User: The target is a ShKT domain-containing protein from unclassified Candidatus Altiarchaeales, possibly just one domain of it, and the binder is an antibody Fv.

Target: MNSDCGSSSVSYYCKIELLGDEHQPTVRGDAVYRVTTVPICRDPGTPWARCETIRRERLWDRCEEWEHCIDGCHTCVPKGCGCPS

Starting design: VH: DVQLQESGPSLVKPSQTLSLTCSVTGDSVTRRSWSWIRKFPGNRLEYMGYVRYSGITNYNPSLKSRISITRDTSKNQYYLDLNSVTTEDTATYYCANRALSYWGQGTLVTVSA VL: DIVLTQSPATLSVTPGNSVSLSCRASQSVSNFLHWYQQKSHESPRLLIKFASTLLSGIPSRFSGSGSGTDFTLSINSVETEDFGMYFCQQHAGYTLTFGGGTKLEIK

Predicted complex (target, then binder):
Amino acid sequence: MNSDCGSSSVSYYCKIELLGDEHQPTVRGDAVYRVTTVPICRDPGTPWARCETIRRERLWDRCEEWEHCIDGCHTCVPKGCGCPS
Amino acid sequence: DVQLQESGPSLVKPSQTLSLTCSVTGDSVTRRSWSWIRKFPGNRLEYMGYVRYSGITNYNPSLKSRISITRDTSKNQYYLDLNSVTTEDTATYYCANRALSYWGQGTLVTVSA
Amino acid sequence: DIVLTQSPATLSVTPGNSVSLSCRASQSVSNFLHWYQQKSHESPRLLIKFASTLLSGIPSRFSGSGSGTDFTLSINSVETEDFGMYFCQQHAGYTLTFGGGTKLEIK
Repeated sequence: MNSDCGSSSVSYYCKIELLGDEHQPTVRGDAVYRVTTVPICRDPGTPWARCETIRRERLWDRCEEWEHCIDGCHTCVPKGCGCPS
Repeated sequence: DVQLQESGPSLVKPSQTLSLTCSVTGDSVTRRSWSWIRKFPGNRLEYMGYVRYSGITNYNPSLKSRISITRDTSKNQYYLDLNSVTTEDTATYYCANRALSYWGQGTLVTVSA
Repeated sequence: DIVLTQSPATLSVTPGNSVSLSCRASQSVSNFLHWYQQKSHESPRLLIKFASTLLSGIPSRFSGSGSGTDFTLSINSVETEDFGMYFCQQHAGYTLTFGGGTKLEIK
């Protein structure tokens, strides 16, 4: 069973992105990426059963020009502010 | 170019819910943070709140118990719901991106018995 | 909340003259202050972002200056199309706030 391989987890990290569109990519800015790590059981109920980890990440939030990203924070925050709880 | 258009009733009775729609063209409603602003008689502007790219909302504390901002990605729209209105909620309501560089034309909502 | 105080409340000017509009913040906003124009029956229009950056398409007679708590919008040689309301706005905190506005009117 996938639950036998541990629990899913969520974390956040910061990346600099091109935040414009493909026709006028003009502005670079901070972005928050959300990472989900999901343990799964391959070949359950067989002698070859094994635990593997699927790591998925996606763009979660885009910072405005006056905002920044803090590693581990789930949201962009105003420059000079910390992560809200 | 991003364009915004407010729609909804122009007259709402006290104690009812004021519901407005912002239709967005030229961008996806989920690619930006979007806000609502209102202008009272006497030219005072009040920032009401926003919804982030992530779906997280932030509301003006003076409105926190009464305000809701939501999105519908299939219609490319976002919405304002303001509960339990009084005549003091009479204002012109604007939708805008969070940077306030794109504004709708505004819609006057009168709260009257 | 950060309070933005604009002065004067009303400014009367003859076209061709120059004016300065003041915006004072209750605490430092660094350069995270913007200026908007709103003419009668129109939506607000962003003129200047980050205290001094003039947006594309805005006439060069508009300029902004200041940082921290004291900010100025200057209009060199006012034209008849410039009359209306002017607002400052900050985003240094979690809640955006507007100033009370200055009405620019013909003398």

How does this design sit?

Model: All the structures and binding effects here are computed predictions rather than measurements. Residues are numbered sequentially along each chain, and binder residues are marked heavy or light.

Heavy Tyr53 and Ser54 lie against the target strand around Trp60 and Asp61. Heavy Arg52 forms salt bridges with the target's Asp61 and Glu67 and hydrogen bonds to Thr75 and the Arg62 backbone. The target's Trp66, on a loop, is surrounded by heavy Arg98 and Ala99 and light Phe32, Phe50 and His91. Light Lys49 pairs with target Glu65, while light Tyr94 rests on target Pro78 and Cys81.

User: What does heavy Arg98 to Ser do in CDR-H3?

Model: It is predicted to be neutral. Arginine lies against the target's Trp66 and pairs with Glu67, whereas serine gives up both and hydrogen bonds to Glu64. The new bond may offset the loss. The starting design remains the current lead.

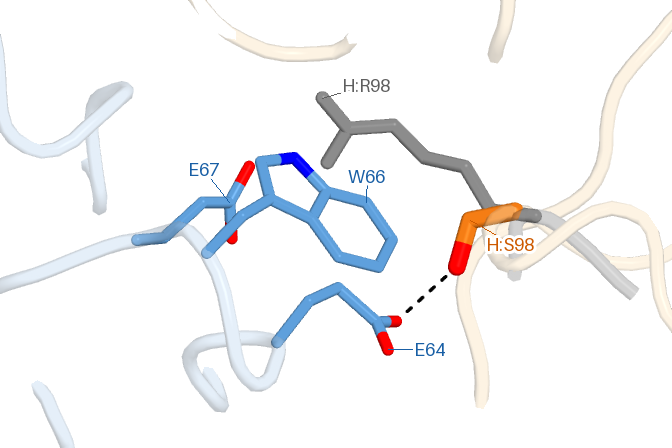
Heavy Arg98 to Ser near Glu64, Trp66 and Glu67, with the old side chain gray, the new one orange and target residues blue. Each close-up shows one of several predicted models, with close polar atoms joined by dashes; the description keeps to bonds found in a majority of the models.

User: And heavy Arg52 to Tyr with light Gly93 to Asp?

Model: The pair ranks lower and is dropped. No reliable pose emerges, so the new contacts are unknown. Tyrosine cannot reproduce the arginine's salt bridges to the target's Asp61 and Glu67, a plausible cause, but the CDR-L3 aspartate replacing a glycine that grazes target Pro78 could also contribute.

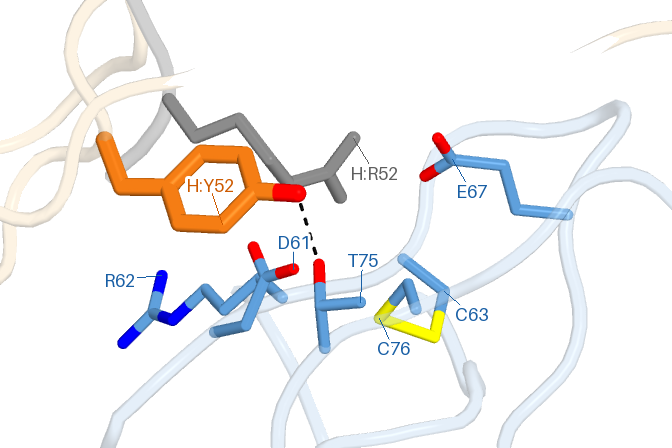
Heavy Arg52 to Tyr, with target Asp61, Arg62, Glu67 and Thr75.

User: How about heavy Arg98 to His?

Model: This mutation ranks higher and gives the new current lead. Histidine loses the salt bridge to target Glu67 but keeps the Trp66 contact and adds packing against Glu64. Since serine is also tolerated, that bridge seems dispensable, and a compact ring may fit this space better.

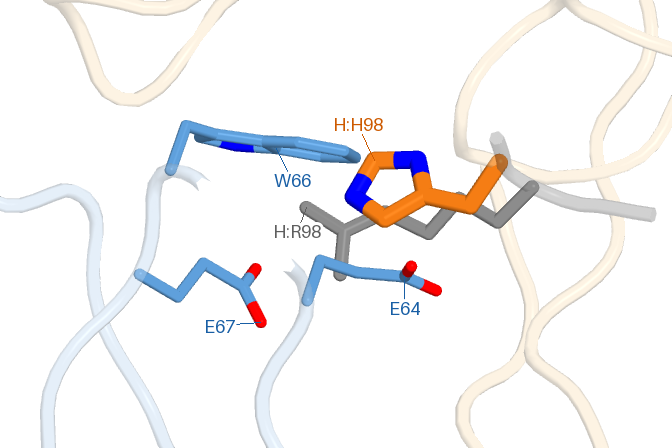
Heavy Arg98 to His beside target Glu64, Trp66 and Glu67.

User: What happens with heavy Arg52 to Tyr alone?

Model: It ranks far lower. The CDR-H2 tyrosine lies against the target's Trp60, Asp61 and Arg62, but the salt bridges and backbone hydrogen bond vanish. The pose shifts, and heavy Tyr53 loses its hold on target Leu59, Trp60 and Asp61. Aromatic packing apparently cannot replace a positive charge between acidic residues.

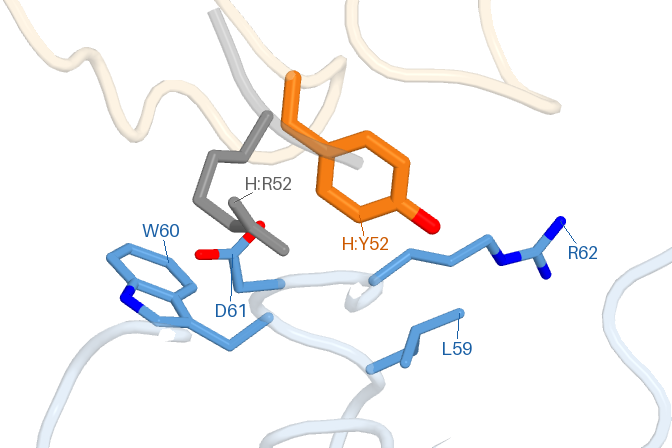
Heavy Arg52 to Tyr near target Trp60, Asp61 and Arg62, with the old binder overlaid on the new pose.

User: Suppose the step is heavy Arg31 to Leu with light Phe32 to Thr?

Model: The ranking hardly moves, so the current lead stays. In CDR-H1, the arginine only brushes target Arg62, and leucine hydrogen bonds to it through the backbone, which needs no particular side chain. In CDR-L1, threonine still touches target Trp66 but loses Lys79. A gain and a loss could be cancelling.

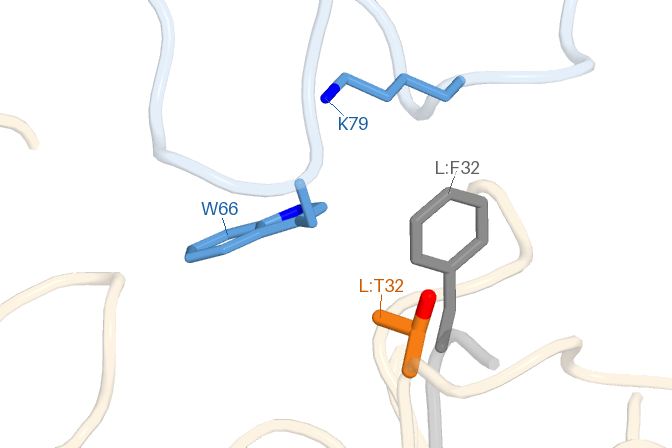
Light Phe32 to Thr, with target Trp66 and Lys79.

User: What about heavy Tyr53 to Leu with light Tyr94 to Asp?

Model: Together they are predicted to be neutral and are not kept. Leucine retains the target's Leu59, Asp61 and Arg62 but loses Trp60. Aspartate abandons the tyrosine's whole patch of Val77, Pro78, Cys81, Gly82 and Pro84, and light Phe32 loses its packing too. New backbone hydrogen bonds from heavy Arg31 and Ser54 may compensate, though the contacts do not fully explain such tolerance.

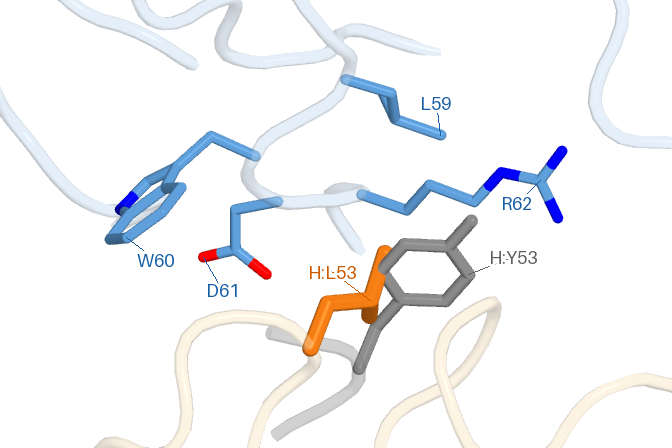
Heavy Tyr53 to Leu along target Leu59, Trp60, Asp61 and Arg62.

User: And heavy Arg32 to Gly with light Gly93 to Arg?

Model: This step ranks level with the current lead, which stands. Heavy position 32 has no stable target contact either way, and light position 93 still only skims target Pro78 and Cys81. Light Tyr94 trades its Val77, Cys81 and Gly82 contacts for hydrogen bonds to target Trp66 and Glu67, seemingly an even exchange.

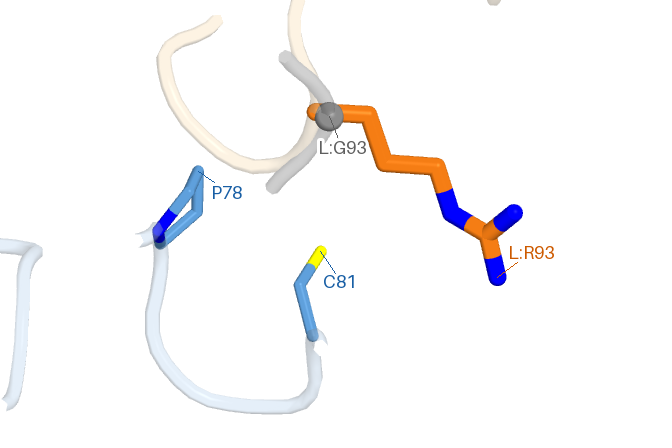
Light Gly93 to Arg near target Pro78 and Cys81.

User: How does heavy Arg52 to Glu with heavy Tyr53 to Leu fare?

Model: It underperforms badly in silico, and no dependable pose is found. Glutamate would put a negative charge where arginine pairs with the target's Asp61 and Glu67. Repulsion is the likely explanation, since the same leucine appears in an earlier neutral pair, although this step does not separate the mutations.

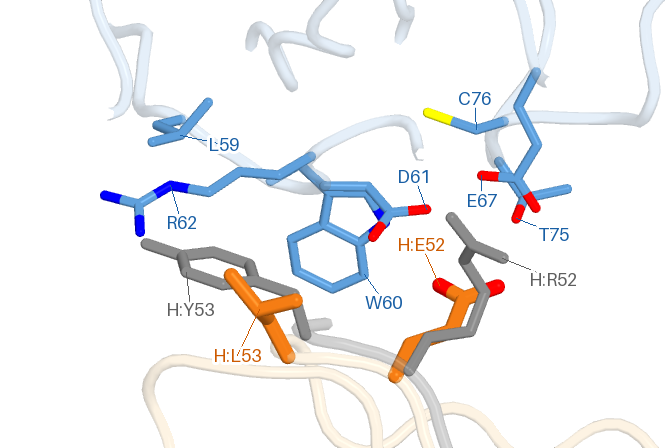
Heavy Arg52 to Glu and Tyr53 to Leu near target Trp60, Asp61, Arg62 and Glu67, with the variant overlaid on the earlier pose.

User: What does heavy Ser33 to Arg do in CDR-H1?

Model: It is predicted to be deleterious. Serine just grazes target Glu64, while arginine reaches Asp61, Glu67 and the Arg62 backbone, all partners of heavy Arg52. Heavy Arg52 then loses Glu67, and heavy Tyr53 loses Trp60 and Asp61, although heavy Ile56 picks up Trp60. The arginines probably compete for one site.

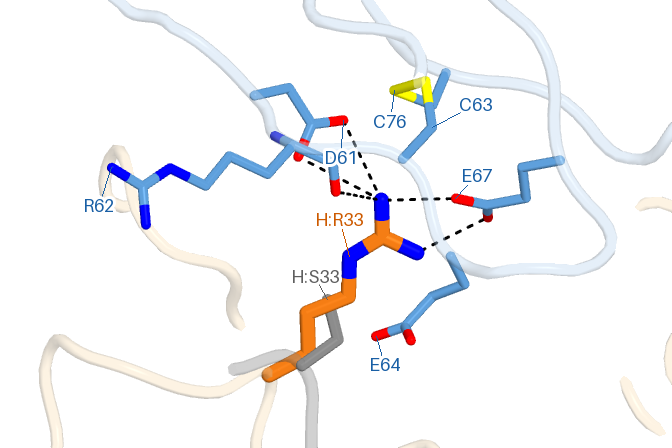
Heavy Ser33 to Arg, with target Asp61, Arg62, Glu64 and Glu67.

User: How about heavy Arg32 to Gly with light Tyr94 to Phe?

Model: The predicted effect is neutral, and neither is retained. Heavy position 32 again makes no lasting contact. Phenylalanine covers the target's Val77, Pro78, Cys81 and Pro84 as tyrosine does, but lacks the hydroxyl and its bond to the Gly82 backbone. That bond appears to matter little.

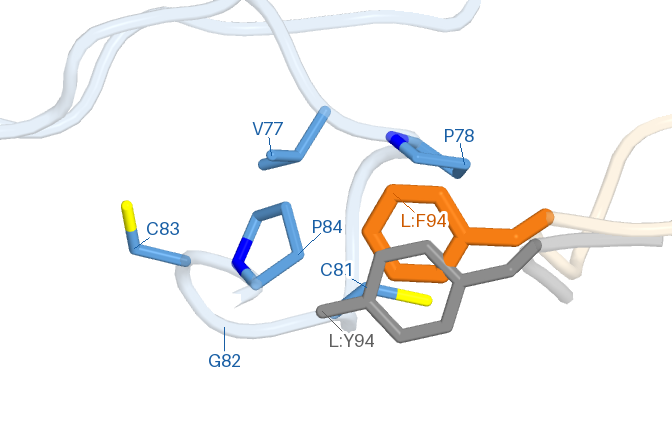
Light Tyr94 to Phe among target Val77, Pro78, Cys81, Gly82 and Pro84.

User: And light His91 to Thr with light Gly93 to Thr, both in CDR-L3?

Model: The pair outperforms the current lead in silico and replaces it. Light Thr91 contacts target Trp66 as histidine does, and light Thr93, like glycine, only brushes Pro78 and Cys81, so the contacts do not explain the gain. Branched side chains might steady the loop, but neither mutation can be credited alone.

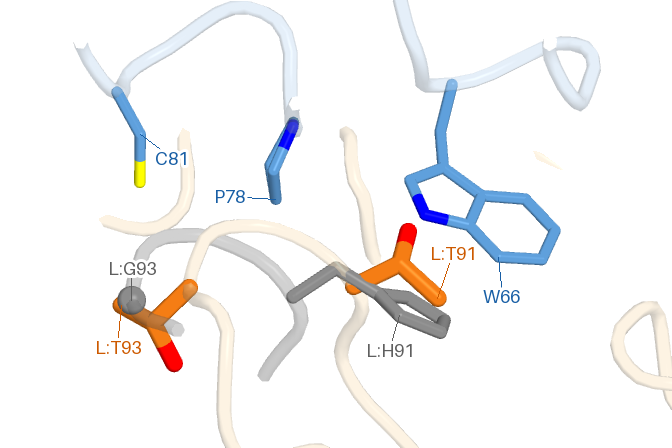
Light His91 to Thr and Gly93 to Thr near target Trp66, Pro78 and Cys81.

User: What about heavy Arg52 to Lys with light Tyr94 to Thr?

Model: This combination ranks lower. Lysine keeps the salt bridges to the target's Asp61 and Glu67, but threonine holds only Pro78 of the tyrosine's patch, and heavy Ser54 slips off Asp61. Because aspartate at light position 94 is tolerated in another pair, lysine may be an imperfect substitute for arginine's broad charged tip. Either mutation could contribute.

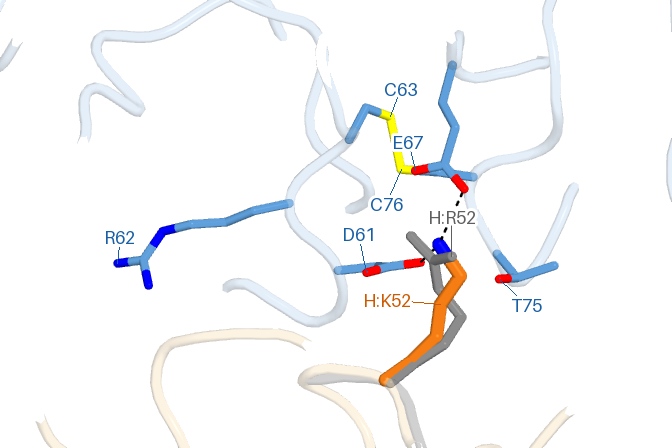
Heavy Arg52 to Lys, with target Asp61, Arg62 and Glu67.

User: Suppose heavy Tyr53 to His comes with light Ser56 to Arg?

Model: They rank about the same as the current lead and are set aside. Histidine keeps the target's Trp60 and Asp61 while losing Leu59 and Arg62, suggesting that the tyrosine's full reach is unnecessary. Light position 56, in CDR-L2, has no stable target contact with either residue.

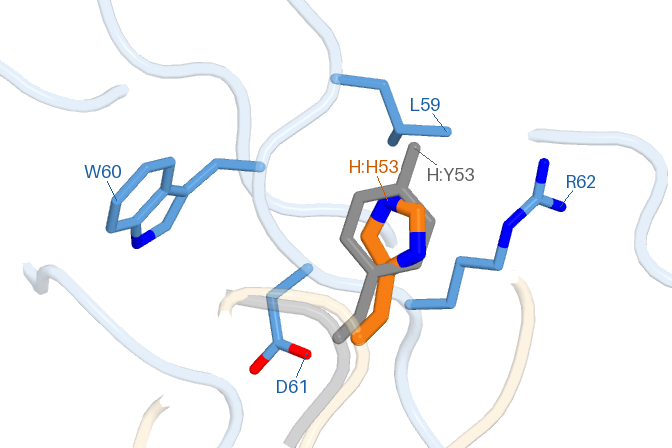
Heavy Tyr53 to His beside target Leu59, Trp60, Asp61 and Arg62.

User: What does heavy Ser101 to Glu do?

Model: It is predicted to be neutral and is not adopted. Neither side chain at this CDR-H3 position engages the target steadily, so the added charge presumably finds no partner.

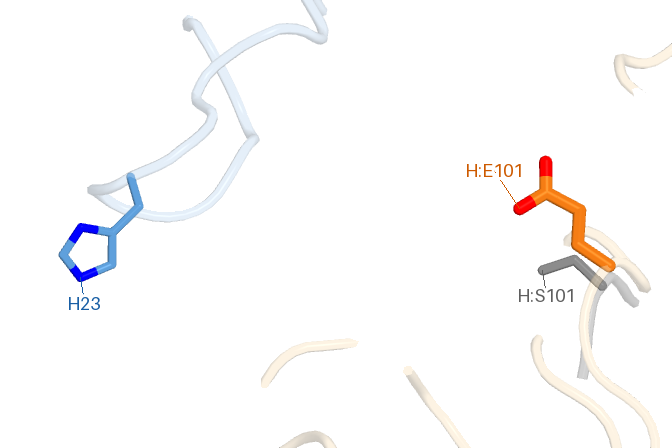
Heavy Ser101 to Glu, with target His23.

User: And heavy Tyr102 to Phe?

Model: The ranking is essentially unchanged, as is the current lead. Neither ring holds a steady target contact from this CDR-H3 position, so losing the hydroxyl seems to cost little.

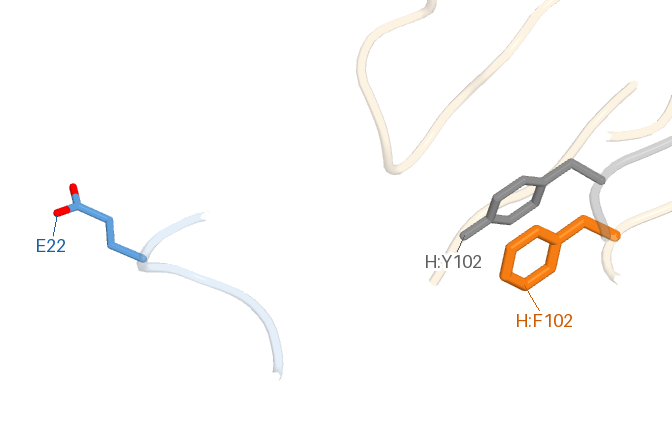
Heavy Tyr102 to Phe, with target Glu22.

User: How about heavy Arg52 to Glu with heavy Ser101 to Arg?

Model: That step is predicted to be strongly deleterious. The binder adopts a different pose, in which heavy Glu52 pairs with target Arg58 and the previously unengaged heavy position 101 pairs with Glu67. These salt bridges do not rescue it, probably because charge reversal has dismantled the original link to the target's Asp61 and Glu67.

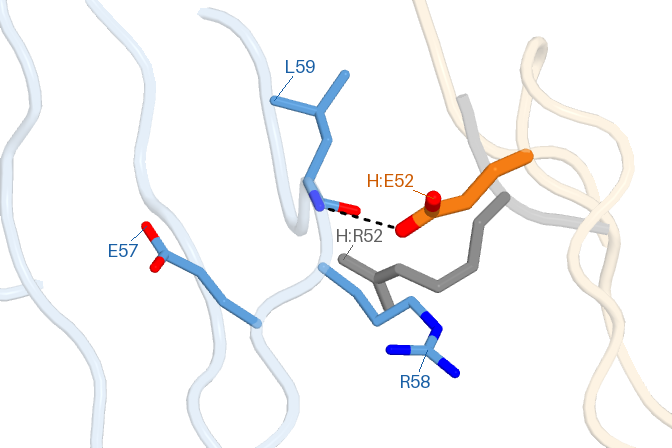
Heavy Arg52 to Glu near target Glu57, Arg58 and Leu59, with the old binder overlaid on the new pose.

User: What happens with light Phe32 to Tyr?

Model: It ranks alongside the current lead and is not carried forward. Both rings lie against the target's Trp66 and Lys79, and the extra hydroxyl gains no evident partner.

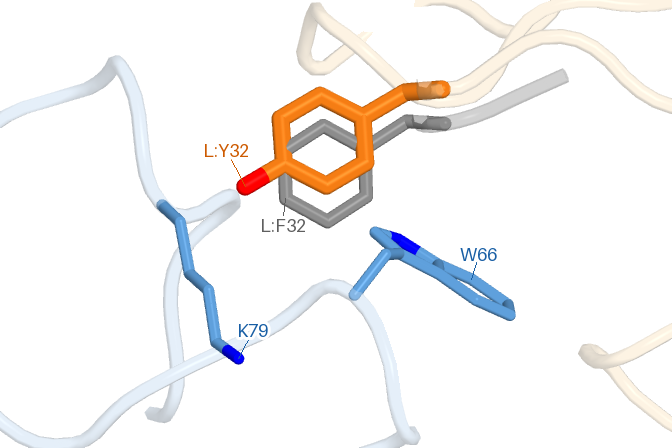
Light Phe32 to Tyr beside target Trp66 and Lys79.

User: And heavy Tyr53 to Ile with heavy Ile56 to Glu?

Model: These CDR-H2 mutations are predicted to be beneficial and become part of the current lead. Heavy Ile53 keeps the target's Asp61 and Arg62 but releases Leu59 and Trp60. Where heavy Ile56 only skims Trp60, His74 and Thr75, glutamate packs against His74 and hydrogen bonds to it. Heavy His98 also gains a hydrogen bond to target Glu67, while heavy Ser54 loses Asp61. Pairing a carboxylate with histidine plausibly helps, but neither mutation is tested alone.

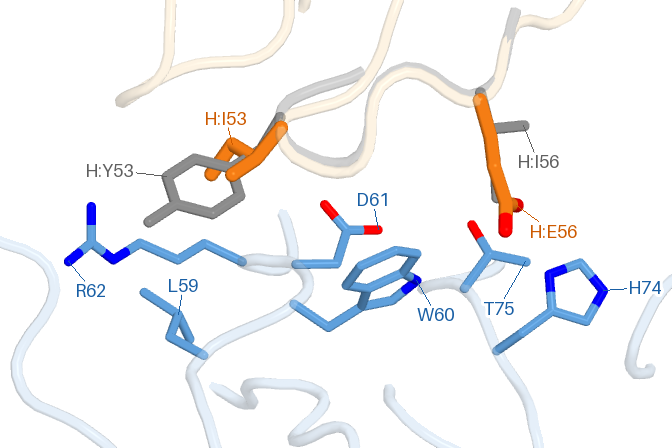
Heavy Tyr53 to Ile and Ile56 to Glu, with target Trp60, Asp61, Arg62 and His74.

User: Which design is best overall?

Model: The one carrying heavy Tyr53 to Ile, Ile56 to Glu and Arg98 to His, plus light His91 to Thr and Gly93 to Thr. It ranks far higher than the start, and its interface is predicted with moderate confidence.

Final design: VH: DVQLQESGPSLVKPSQTLSLTCSVTGDSVTRRSWSWIRKFPGNRLEYMGYVRISGETNYNPSLKSRISITRDTSKNQYYLDLNSVTTEDTATYYCANHALSYWGQGTLVTVSA VL: DIVLTQSPATLSVTPGNSVSLSCRASQSVSNFLHWYQQKSHESPRLLIKFASTLLSGIPSRFSGSGSGTDFTLSINSVETEDFGMYFCQQTATYTLTFGGGTKLEIK

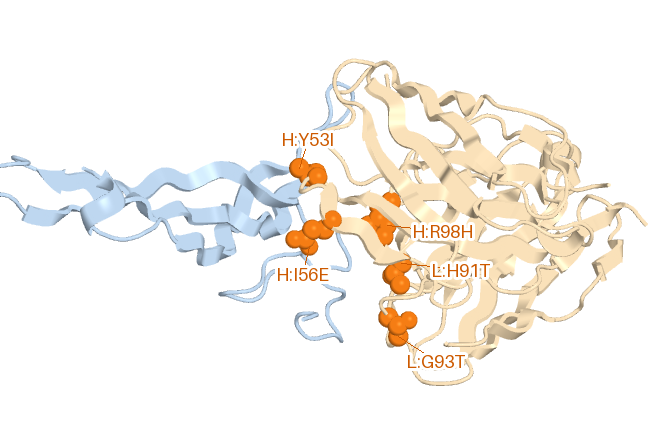
The whole final complex, with the target pale blue, the binder pale orange and side chains differing from the start as orange spheres.

User: So what does this target want from a binder?

Model: The predictions favor arginine at heavy position 52, bridging the target's Asp61 and Glu67. Every variant replacing it ranks lower, even one containing lysine. Around target Trp66, they favor histidine at heavy position 98, alongside heavy Ala99 and light Phe32, Phe50 and Thr91, with light Lys49 meeting target Glu65.

They also favor two pairs: heavy Ile53 on the target strand with heavy Glu56 facing His74, and threonines at light positions 91 and 93. An aromatic ring at light position 94 covers the target's proline-containing loop, though it does not appear essential. Heavy positions 32, 101 and 102 and light position 56 show little to gain from the substitutions tried.

What they disfavor is tyrosine or a negative charge at heavy position 52, and a second arginine at heavy position 33 that reaches for the same acidic site.